# Substitutions in a nanobody against a UDP-glucose/GDP-mannose dehydrogenase domain

The target is a UDP-glucose/GDP-mannose dehydrogenase C-terminal domain-containing protein from Pseudomonadota, possibly just one domain of it.

Target sequence: MGQYVADRVARAMMKRGFPVVGSRILVLGLTFKENCPDIRNSKVVDVINALRDYNAIVDVHDPLADPDETKSEYGFSPAQSLPDTSNYEAIVVAVAHREYLDLGAQRLRALGKDGAVLFDVKAVFPKSDSDGRL

Starting nanobody (VHH): QVQLQESGGGLVQAGGSLRLSCAASGNIDSIAYMGWYRQAPGKEREFVAGISDDRTGYADSVKGRFTISRDNAKNTVYLQMNSLKPEDTAVYYCAAVSEETLRYYWGQGTQVTVSS

This is the structural model for those sequences.
């Protein structure tokens, strides 16, 4: 599943003329399920690793995932705040936390470059609002 | 297998122009994306420009100065580099991506040197 998501994201990026190698990708959500701080057995790590195998630069945001616990478990720390910049080629909504639903697809797209891919793993936004979903 | 052959590199004065070419051969029917990267001494390889059927993309540092184009009949992409600066000095690599495998193929690189 993780590789399948990464492949779908990469294809969407290339269709827009974006690089995959050396690209910046923002993954939103790391916890096992939405609105829960539990990071154990997260499948999102598989998505992150598959994207990194493409030699993309992957940043992870999840305000419910404890940074120290995540570093101990997976070797990296998720950001607690959404980035101020809009330099991502793709935004991947991996866990449907309430914060992301409240922001909405348009605001999430604004975290990326003009024309950036928005990939809705959990299919929680209207189909027309994203560039791919499961 | 896909082979990529770059040409057109060289020495040029600041403010000058060069045109790079990259010819693709082999199993090219599956190529979805072609582009250019560059690597200056002591730095990481960085994206310069890319082209797909639908769109082109450029690094911010080259927008307005470089233009990528493609001749599908010759399976060749071009990089027109205008208003060259010493900072553009690098080895320029052609890249292609197979739709089937999503694997990057790389050329051997061509040196571009911009003197002040």
């Amino acid at each position: 599943m993780g590789q399948y998501v990464a492949d779908r994201v990469a294809r969407a990026m290339m269709k827009r003329g974006f690089p995959v190698v050396g690209s910046r990708i923002l993954v939103l959500g790391l916890t096992f399920k939405e609105n829960c701080p539990d990071i154990r057995n997260s499948k999102v790590v598989d998505v992150i690793n598959a994207l990194r195998d493409y030699n993309a630069i992957v940043d992870v945001h999840d305000p419910l995932a404890d940074p120290d616990e995540t570093k101990s478990e997976y070797g990296f720390s998720p950001a607690q705040s959404l980035p101020d910049t809009s330099n991502y080629e793709a935004i991947v909504v991996a866990v449907a936390h309430r914060e992301y639903l409240d922001l909405g697809a348009q605001r999430l797209r604004a975290l990326g470059k003009d024309g950036a891919v928005l990939f809705d793993v959990k299919a929680v936004f209207p189909k027309s609002d994203s560039d791919g979903r499961l | 297998q896909v082979q990529l052959q770059e040409s057109g590199g060289g020495l040029v004065q600041a403010g000058g122009s060069l045109r790079l070419s990259c010819a693709a051969s082999g199993n090219i029917d599956s190529i979805a994306y072609m582009g250019w990267y560059r690597q200056a001494p002591g730095k990481e390889r960085e994206f310069v420009a890319g082209i797909s059927d639908d769109r082109t993309g450029y690094a911010d540092s080259v927008k307005g100065r470089f233009t990528i184009s493609r001749d599908n009949a010759k399976n060749t992409v071009y990089l027109q580099m205008n208003s060259l600066k010493p900072e553009d000095t690098a080895v320029y690599y052609c890249a292609a991506v197979s739709e089937e495998t999503l694997r990057y193929y790389w050329g051997q690189g061509t040196q571009v040197t911009v003197s002040s």

The site combines target helix residues, including D7, R11, M14, K15, R16 and Y54, with a loop running from G17 to V21. It offers positive charges, hydrophobic side chains and accessible backbone. The binder starts with all three CDRs in contact, while its framework residues Y37, F47 and W106 lie against the loop.

Numbering is sequential along each chain and follows no antibody scheme. Each mutant is made from, and compared with, the best design so far, called the parent. All structures and substitution effects here are computed predictions, not measurements.

## 1. Y33R

The Y33R change seems to hurt predicted binding badly. In the parent, Y33 of CDR1 rests against target M14, G17 and F18. The mutant cannot be placed reliably, but a flexible, charged side chain is probably a poor replacement for a ring on this nonpolar patch.

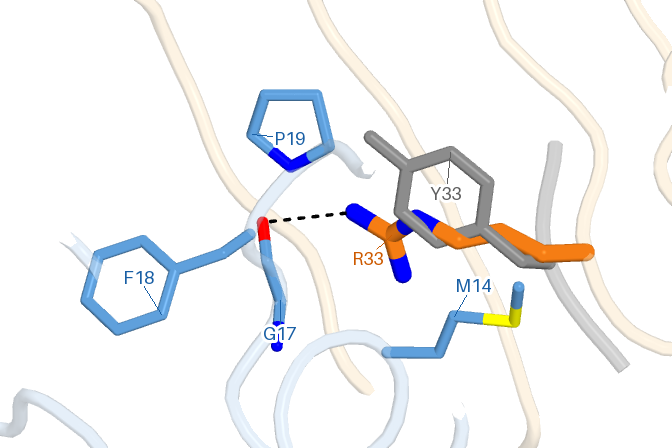
Y33R beside target M14, G17, F18 and P19, with the old side chain gray, the new one orange and target residues blue. These views use one predicted model apiece and draw its polar contacts as dashes; only those that persist from model to model count as bonds in the text.

## 2. E100D

E100D leaves the binder's predicted hold on the target about as it was. Either acid at this CDR3 position only grazes target R11, so shortening the side chain has little to disturb. The parent stays.

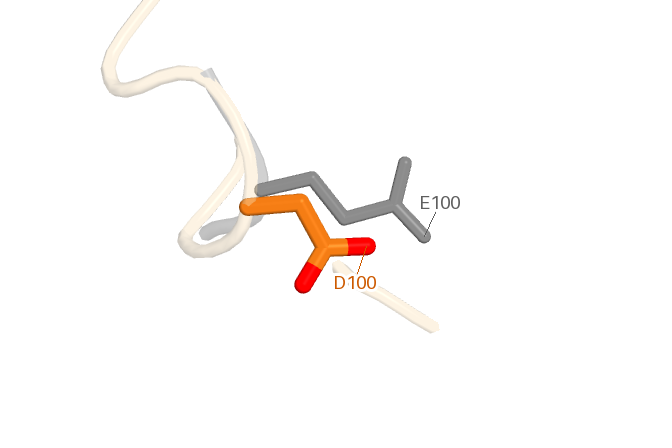
E100D, with no target residue near enough to be drawn.

## 3. S52N

Change: S52N. Predicted effect on the binder's hold: much looser. S52 in CDR2 hydrogen-bonds to the backbone of target K15. Asparagine can also form hydrogen bonds but may be too large this close to the main chain, though the mutant yields no dependable structure to check.

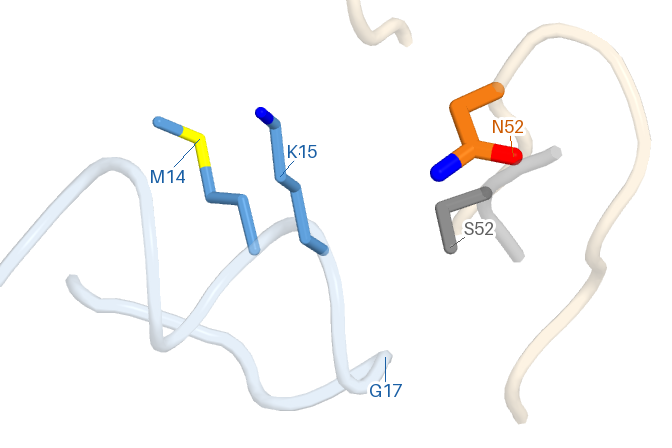
S52N with target M14, K15 and G17.

## 4. R55Y

The way I see it, R55Y is a large loss for predicted binding. R55 in CDR2 lies against target R16, bringing two positive charges together. Tyrosine removes that pairing, yet the mutant has no convincing placement, which suggests that a rigid ring fits poorly here.

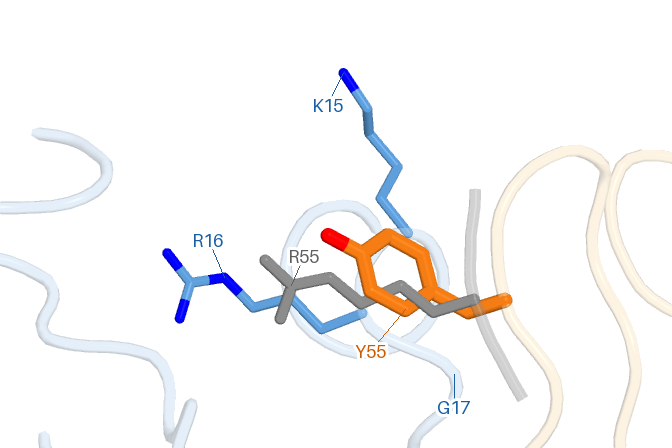
R55Y with target K15, R16 and G17.

## 5. R55N

The R55N change seems to help predicted binding greatly. N55 keeps contact with target R16 without the like charge and adds a hydrogen bond to the K15 backbone. Elsewhere, binder Y33 gains a bond to the target G17 backbone, and binder E99 a salt bridge with target R11. Since tyrosine also removes the charge, the small size and bonding of the amide probably matter too. This mutant becomes the parent.

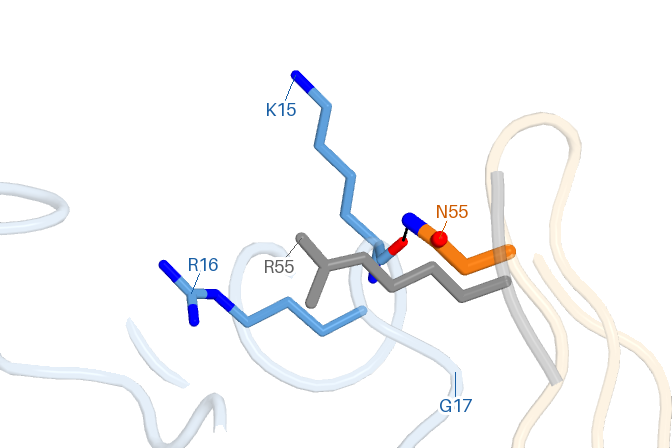
R55N with target K15, R16 and G17.

## 6. S52A

S52A leaves the modelled hold looser than the parent's. In this parent, the serine hydrogen-bonds to the backbone of target M14 and K15, whereas alanine only touches K15. The Y33 bond and E99 salt bridge just gained also disappear, and new contacts from binder F47, L102 and Y104 do not compensate. The hydroxyl appears useful in this setting, and serine stays.

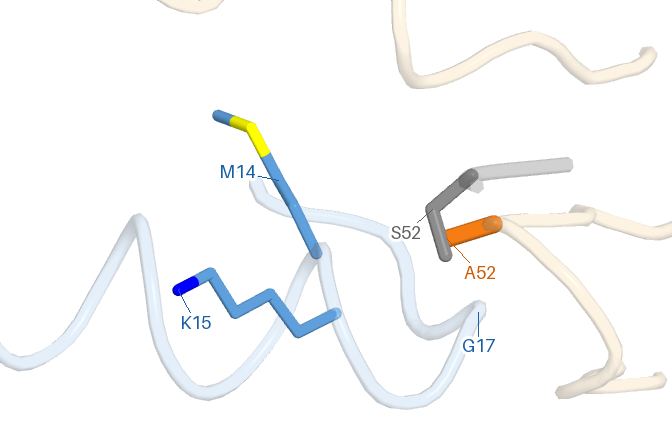
S52A with target M14, K15 and G17.

## 7. A32L

Change: A32L. Computed effect on the hold: tighter. A32 in CDR1 has no consistent target contact, while leucine reaches target R11, M14 and K15. It plausibly fills space against the methionine and the hydrocarbon stems of the two basic residues. The gain comes even though binder Y33 loses its bonds to the target backbone at G17 and F18, and binder S52 its bond at K15. A32L is carried forward with R55N.

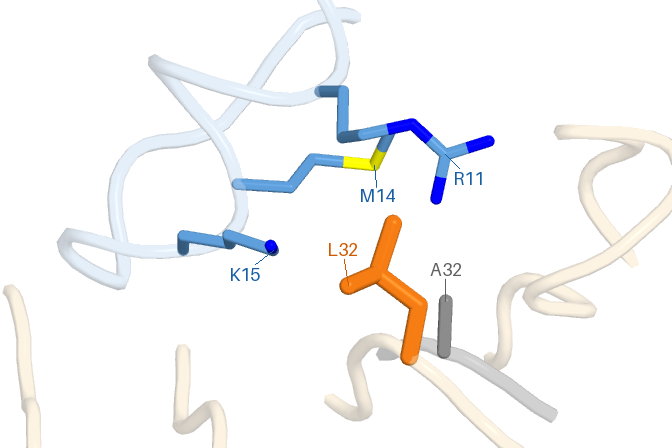
A32L with target R11, M14 and K15.

## 8. L102W

I read L102W as a large loss for predicted binding. L102 in CDR3 nestles against target D7, R11 and Y54. Tryptophan touches R11 and M14 but gives up D7 and Y54, perhaps because it is too bulky for the same spot. Binder E99 loses its backbone hydrogen bond to target R11, while binder D53 gains a salt bridge with target K15.

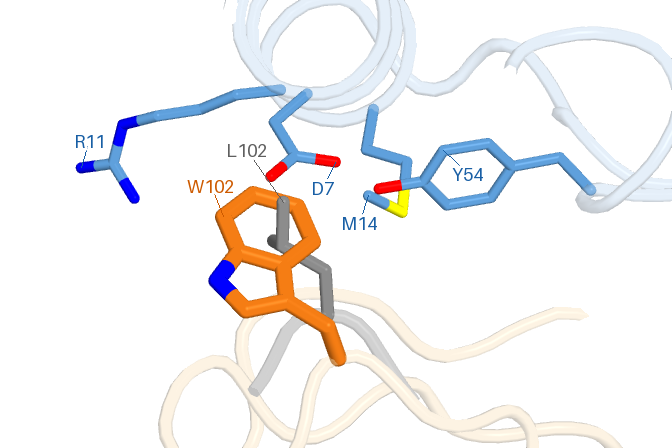
L102W with target D7, R11, M14 and Y54.

## 9. N55W

The N55W change seems to hurt modelled binding severely. It removes the amide of a residue that bonds to the target K15 backbone and lies along R16, and no trustworthy complex emerges. Together with R55Y, this suggests that position 55 does not accommodate large rings.

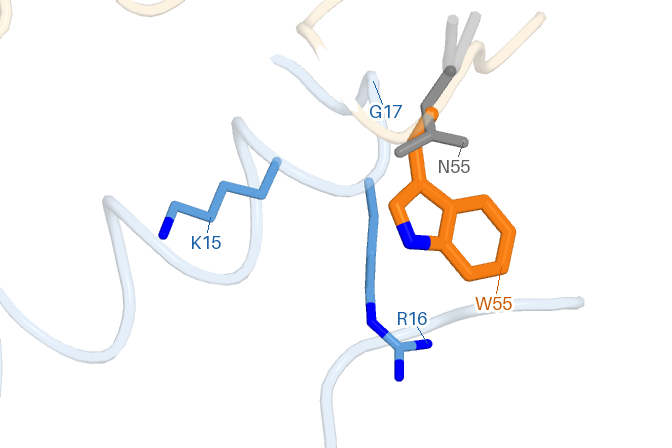
N55W with target K15, R16 and G17.

## 10. T56N, G57Y and Y104N

Together, T56N, G57Y and Y104N leave the predicted hold far looser. In the parent, T56 and G57 of CDR2 only brush target R16 and G17, whereas Y104 of CDR3 covers target V20 and V21 and bonds to their backbone. Losing that tyrosine is a plausible cause, but with three substitutions and no reliable structure, none can be singled out.

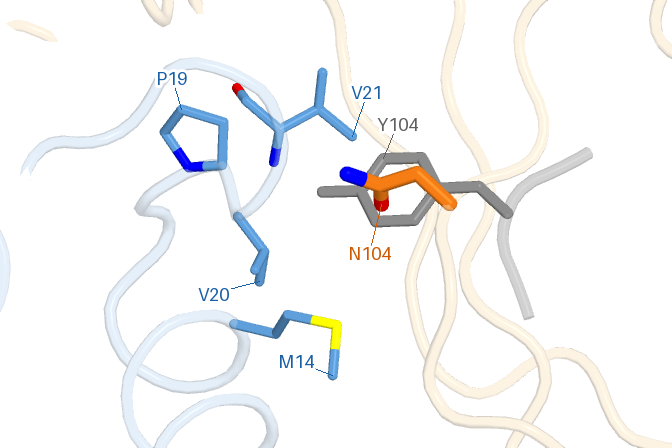
Y104N with target M14, P19, V20 and V21.

## 11. G50R

Change: G50R. Expected effect on the hold: much looser. G50 in CDR2 makes only glancing contact with target G17, and the mutant's placement is uncertain. Arginine may crowd the interface or bring unwelcome charge toward target R16. Sparse contact around a glycine need not mean there is room to fill.

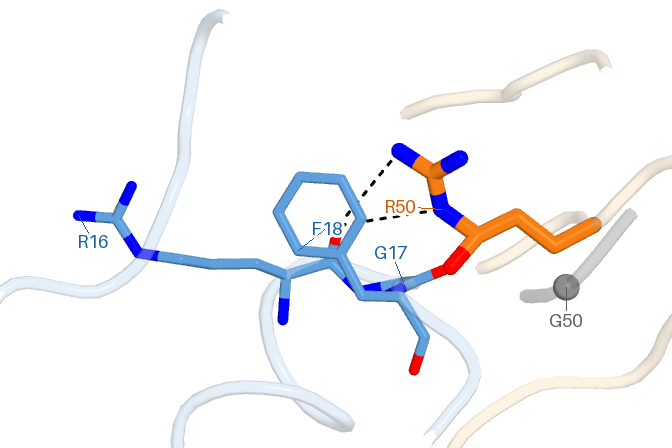
G50R with target R16, G17 and F18.

## 12. L102F

As I see it, L102F is a loss for predicted binding, though a smaller one than L102W. Phenylalanine retains target D7, R11 and Y54 and adds M14, so its own contacts do not explain the decline. Again the binder loses the E99 backbone bond and gains the D53 salt bridge. Leucine stays.

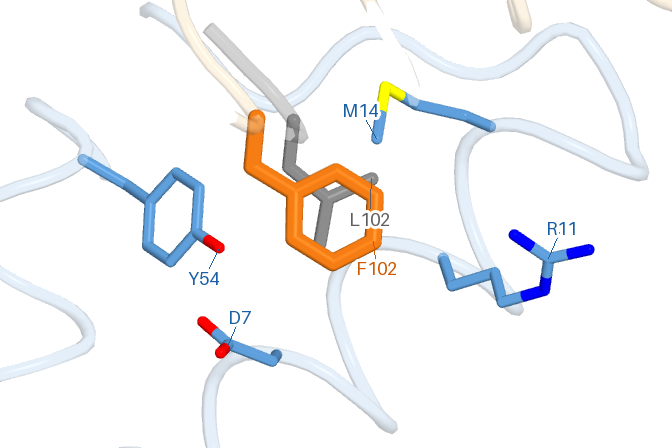
L102F with target D7, R11, M14 and Y54.

## 13. L32F

The L32F change seems to do next to nothing for predicted binding. Phenylalanine meets the same target residues, R11, M14 and K15, and binder Y33 regains a bond to the target F18 backbone. Either hydrophobic side chain apparently covers this surface adequately, and the parent keeps L32.

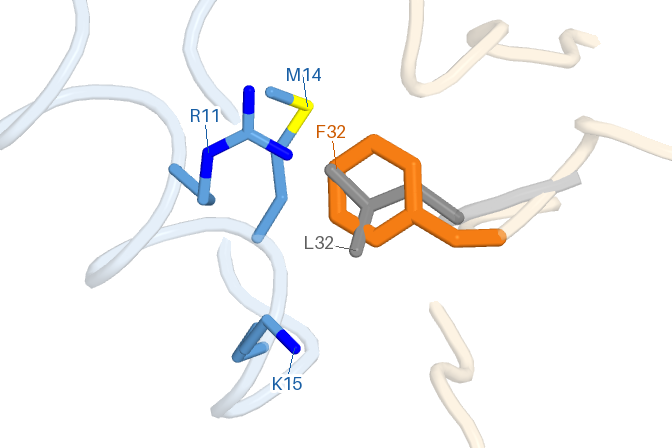
L32F with target R11, M14 and K15.

## 14. Y33W, L102Y and Y104F

Y33W, L102Y and Y104F leave the computed hold about where it was. W33 keeps the tyrosine's packing and adds bonds to the target backbone at G17 and F18. Binder Y102 loses target Y54, while F104, lacking a hydroxyl, loses its hydrogen bonds and touches only target V21. The binder's exchange of the E99 bond for the D53 bridge recurs. Gains and losses may cancel, and the mutant is not carried forward.

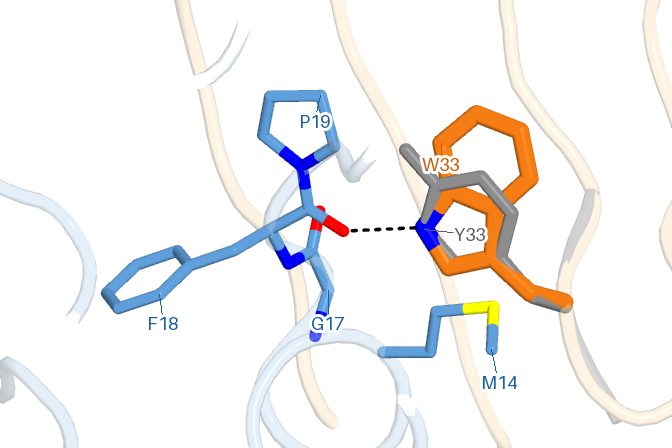
Y33W with target M14, G17, F18 and P19.

## 15. L102Q

Change: L102Q. Predicted effect on the hold: neither clearly tighter nor looser. Glutamine replaces leucine's packing with hydrogen bonds to target Y54 and the D7 backbone, apparently an even trade. The same E99 and D53 exchange appears here without a penalty, so it cannot alone explain the losses with tryptophan and phenylalanine. The parent stays.

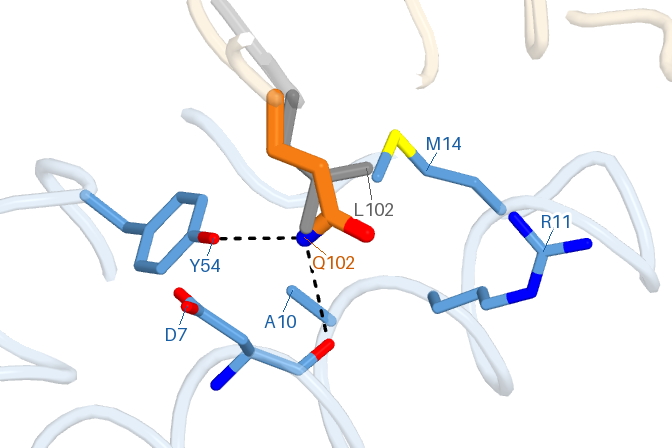
L102Q with target D7, A10, R11, M14 and Y54.

## 16. Y33W, S52A and G57R

To my eye, the combination of Y33W, S52A and G57R is a gain for predicted binding. W33 again bonds to the target backbone at G17 and F18, and now also reaches P19. Where glycine hardly made contact, R57 lies along target G17 and F18 and bonds to the backbone of R16 and D114. Binder Y104 loses its packing against target V20.

A52 touches target K15 just as S52 does. The serine no longer makes its hydrogen bonds in this parent, which may make it cheaper to replace than in mutant 6. No substitution's share of the gain is isolated, and all three are kept.

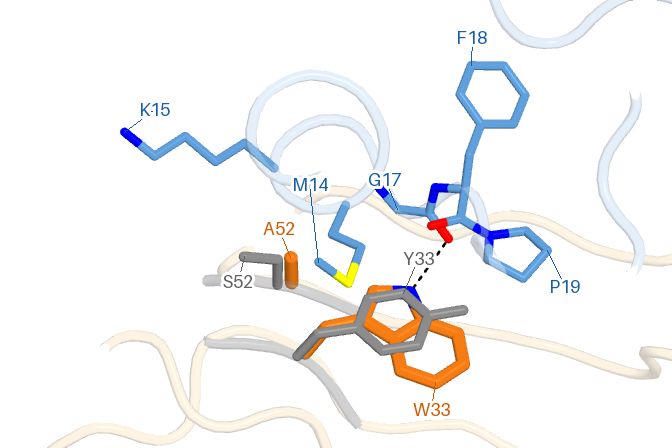
Y33W and S52A with target M14, K15, G17, F18 and P19.

## What this target wants from a binder

The best design is mutant 16, which carries A32L, Y33W, S52A, R55N and G57R and is predicted to bind far better than the start.

Final sequence: QVQLQESGGGLVQAGGSLRLSCAASGNIDSILWMGWYRQAPGKEREFVAGIADDNTRYADSVKGRFTISRDNAKNTVYLQMNSLKPEDTAVYYCAAVSEETLRYYWGQGTQVTVSS

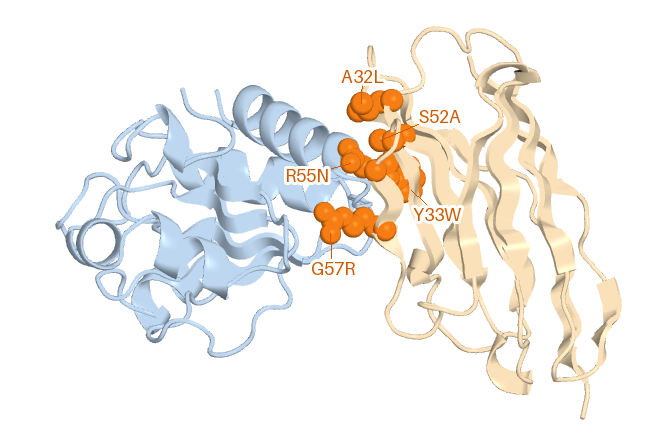
The whole final complex, with the target pale blue, the binder pale orange and side chains that differ from the start as orange spheres.

The predictions favor hydrophobic cover around target M14, combined with hydrogen bonds to the backbone from K15 through the loop. On the binder, that means leucine or phenylalanine at 32, tyrosine or tryptophan at 33, and a small, neutral asparagine at 55. Position 52 does best small, with serine preferred while it can hydrogen-bond. R57 is supported only in combination with W33 and A52.

In CDR3, leucine or glutamine suits 102, V97 meets target M14, and E99 pairs with target R11. Binder Y104, Y37, F47 and W106 cover target P19 to V21, although none of these four is tested alone.

The predictions disfavor arginine at 33, 50 or 55, asparagine at 52, large rings at 55, and phenylalanine or especially tryptophan at 102.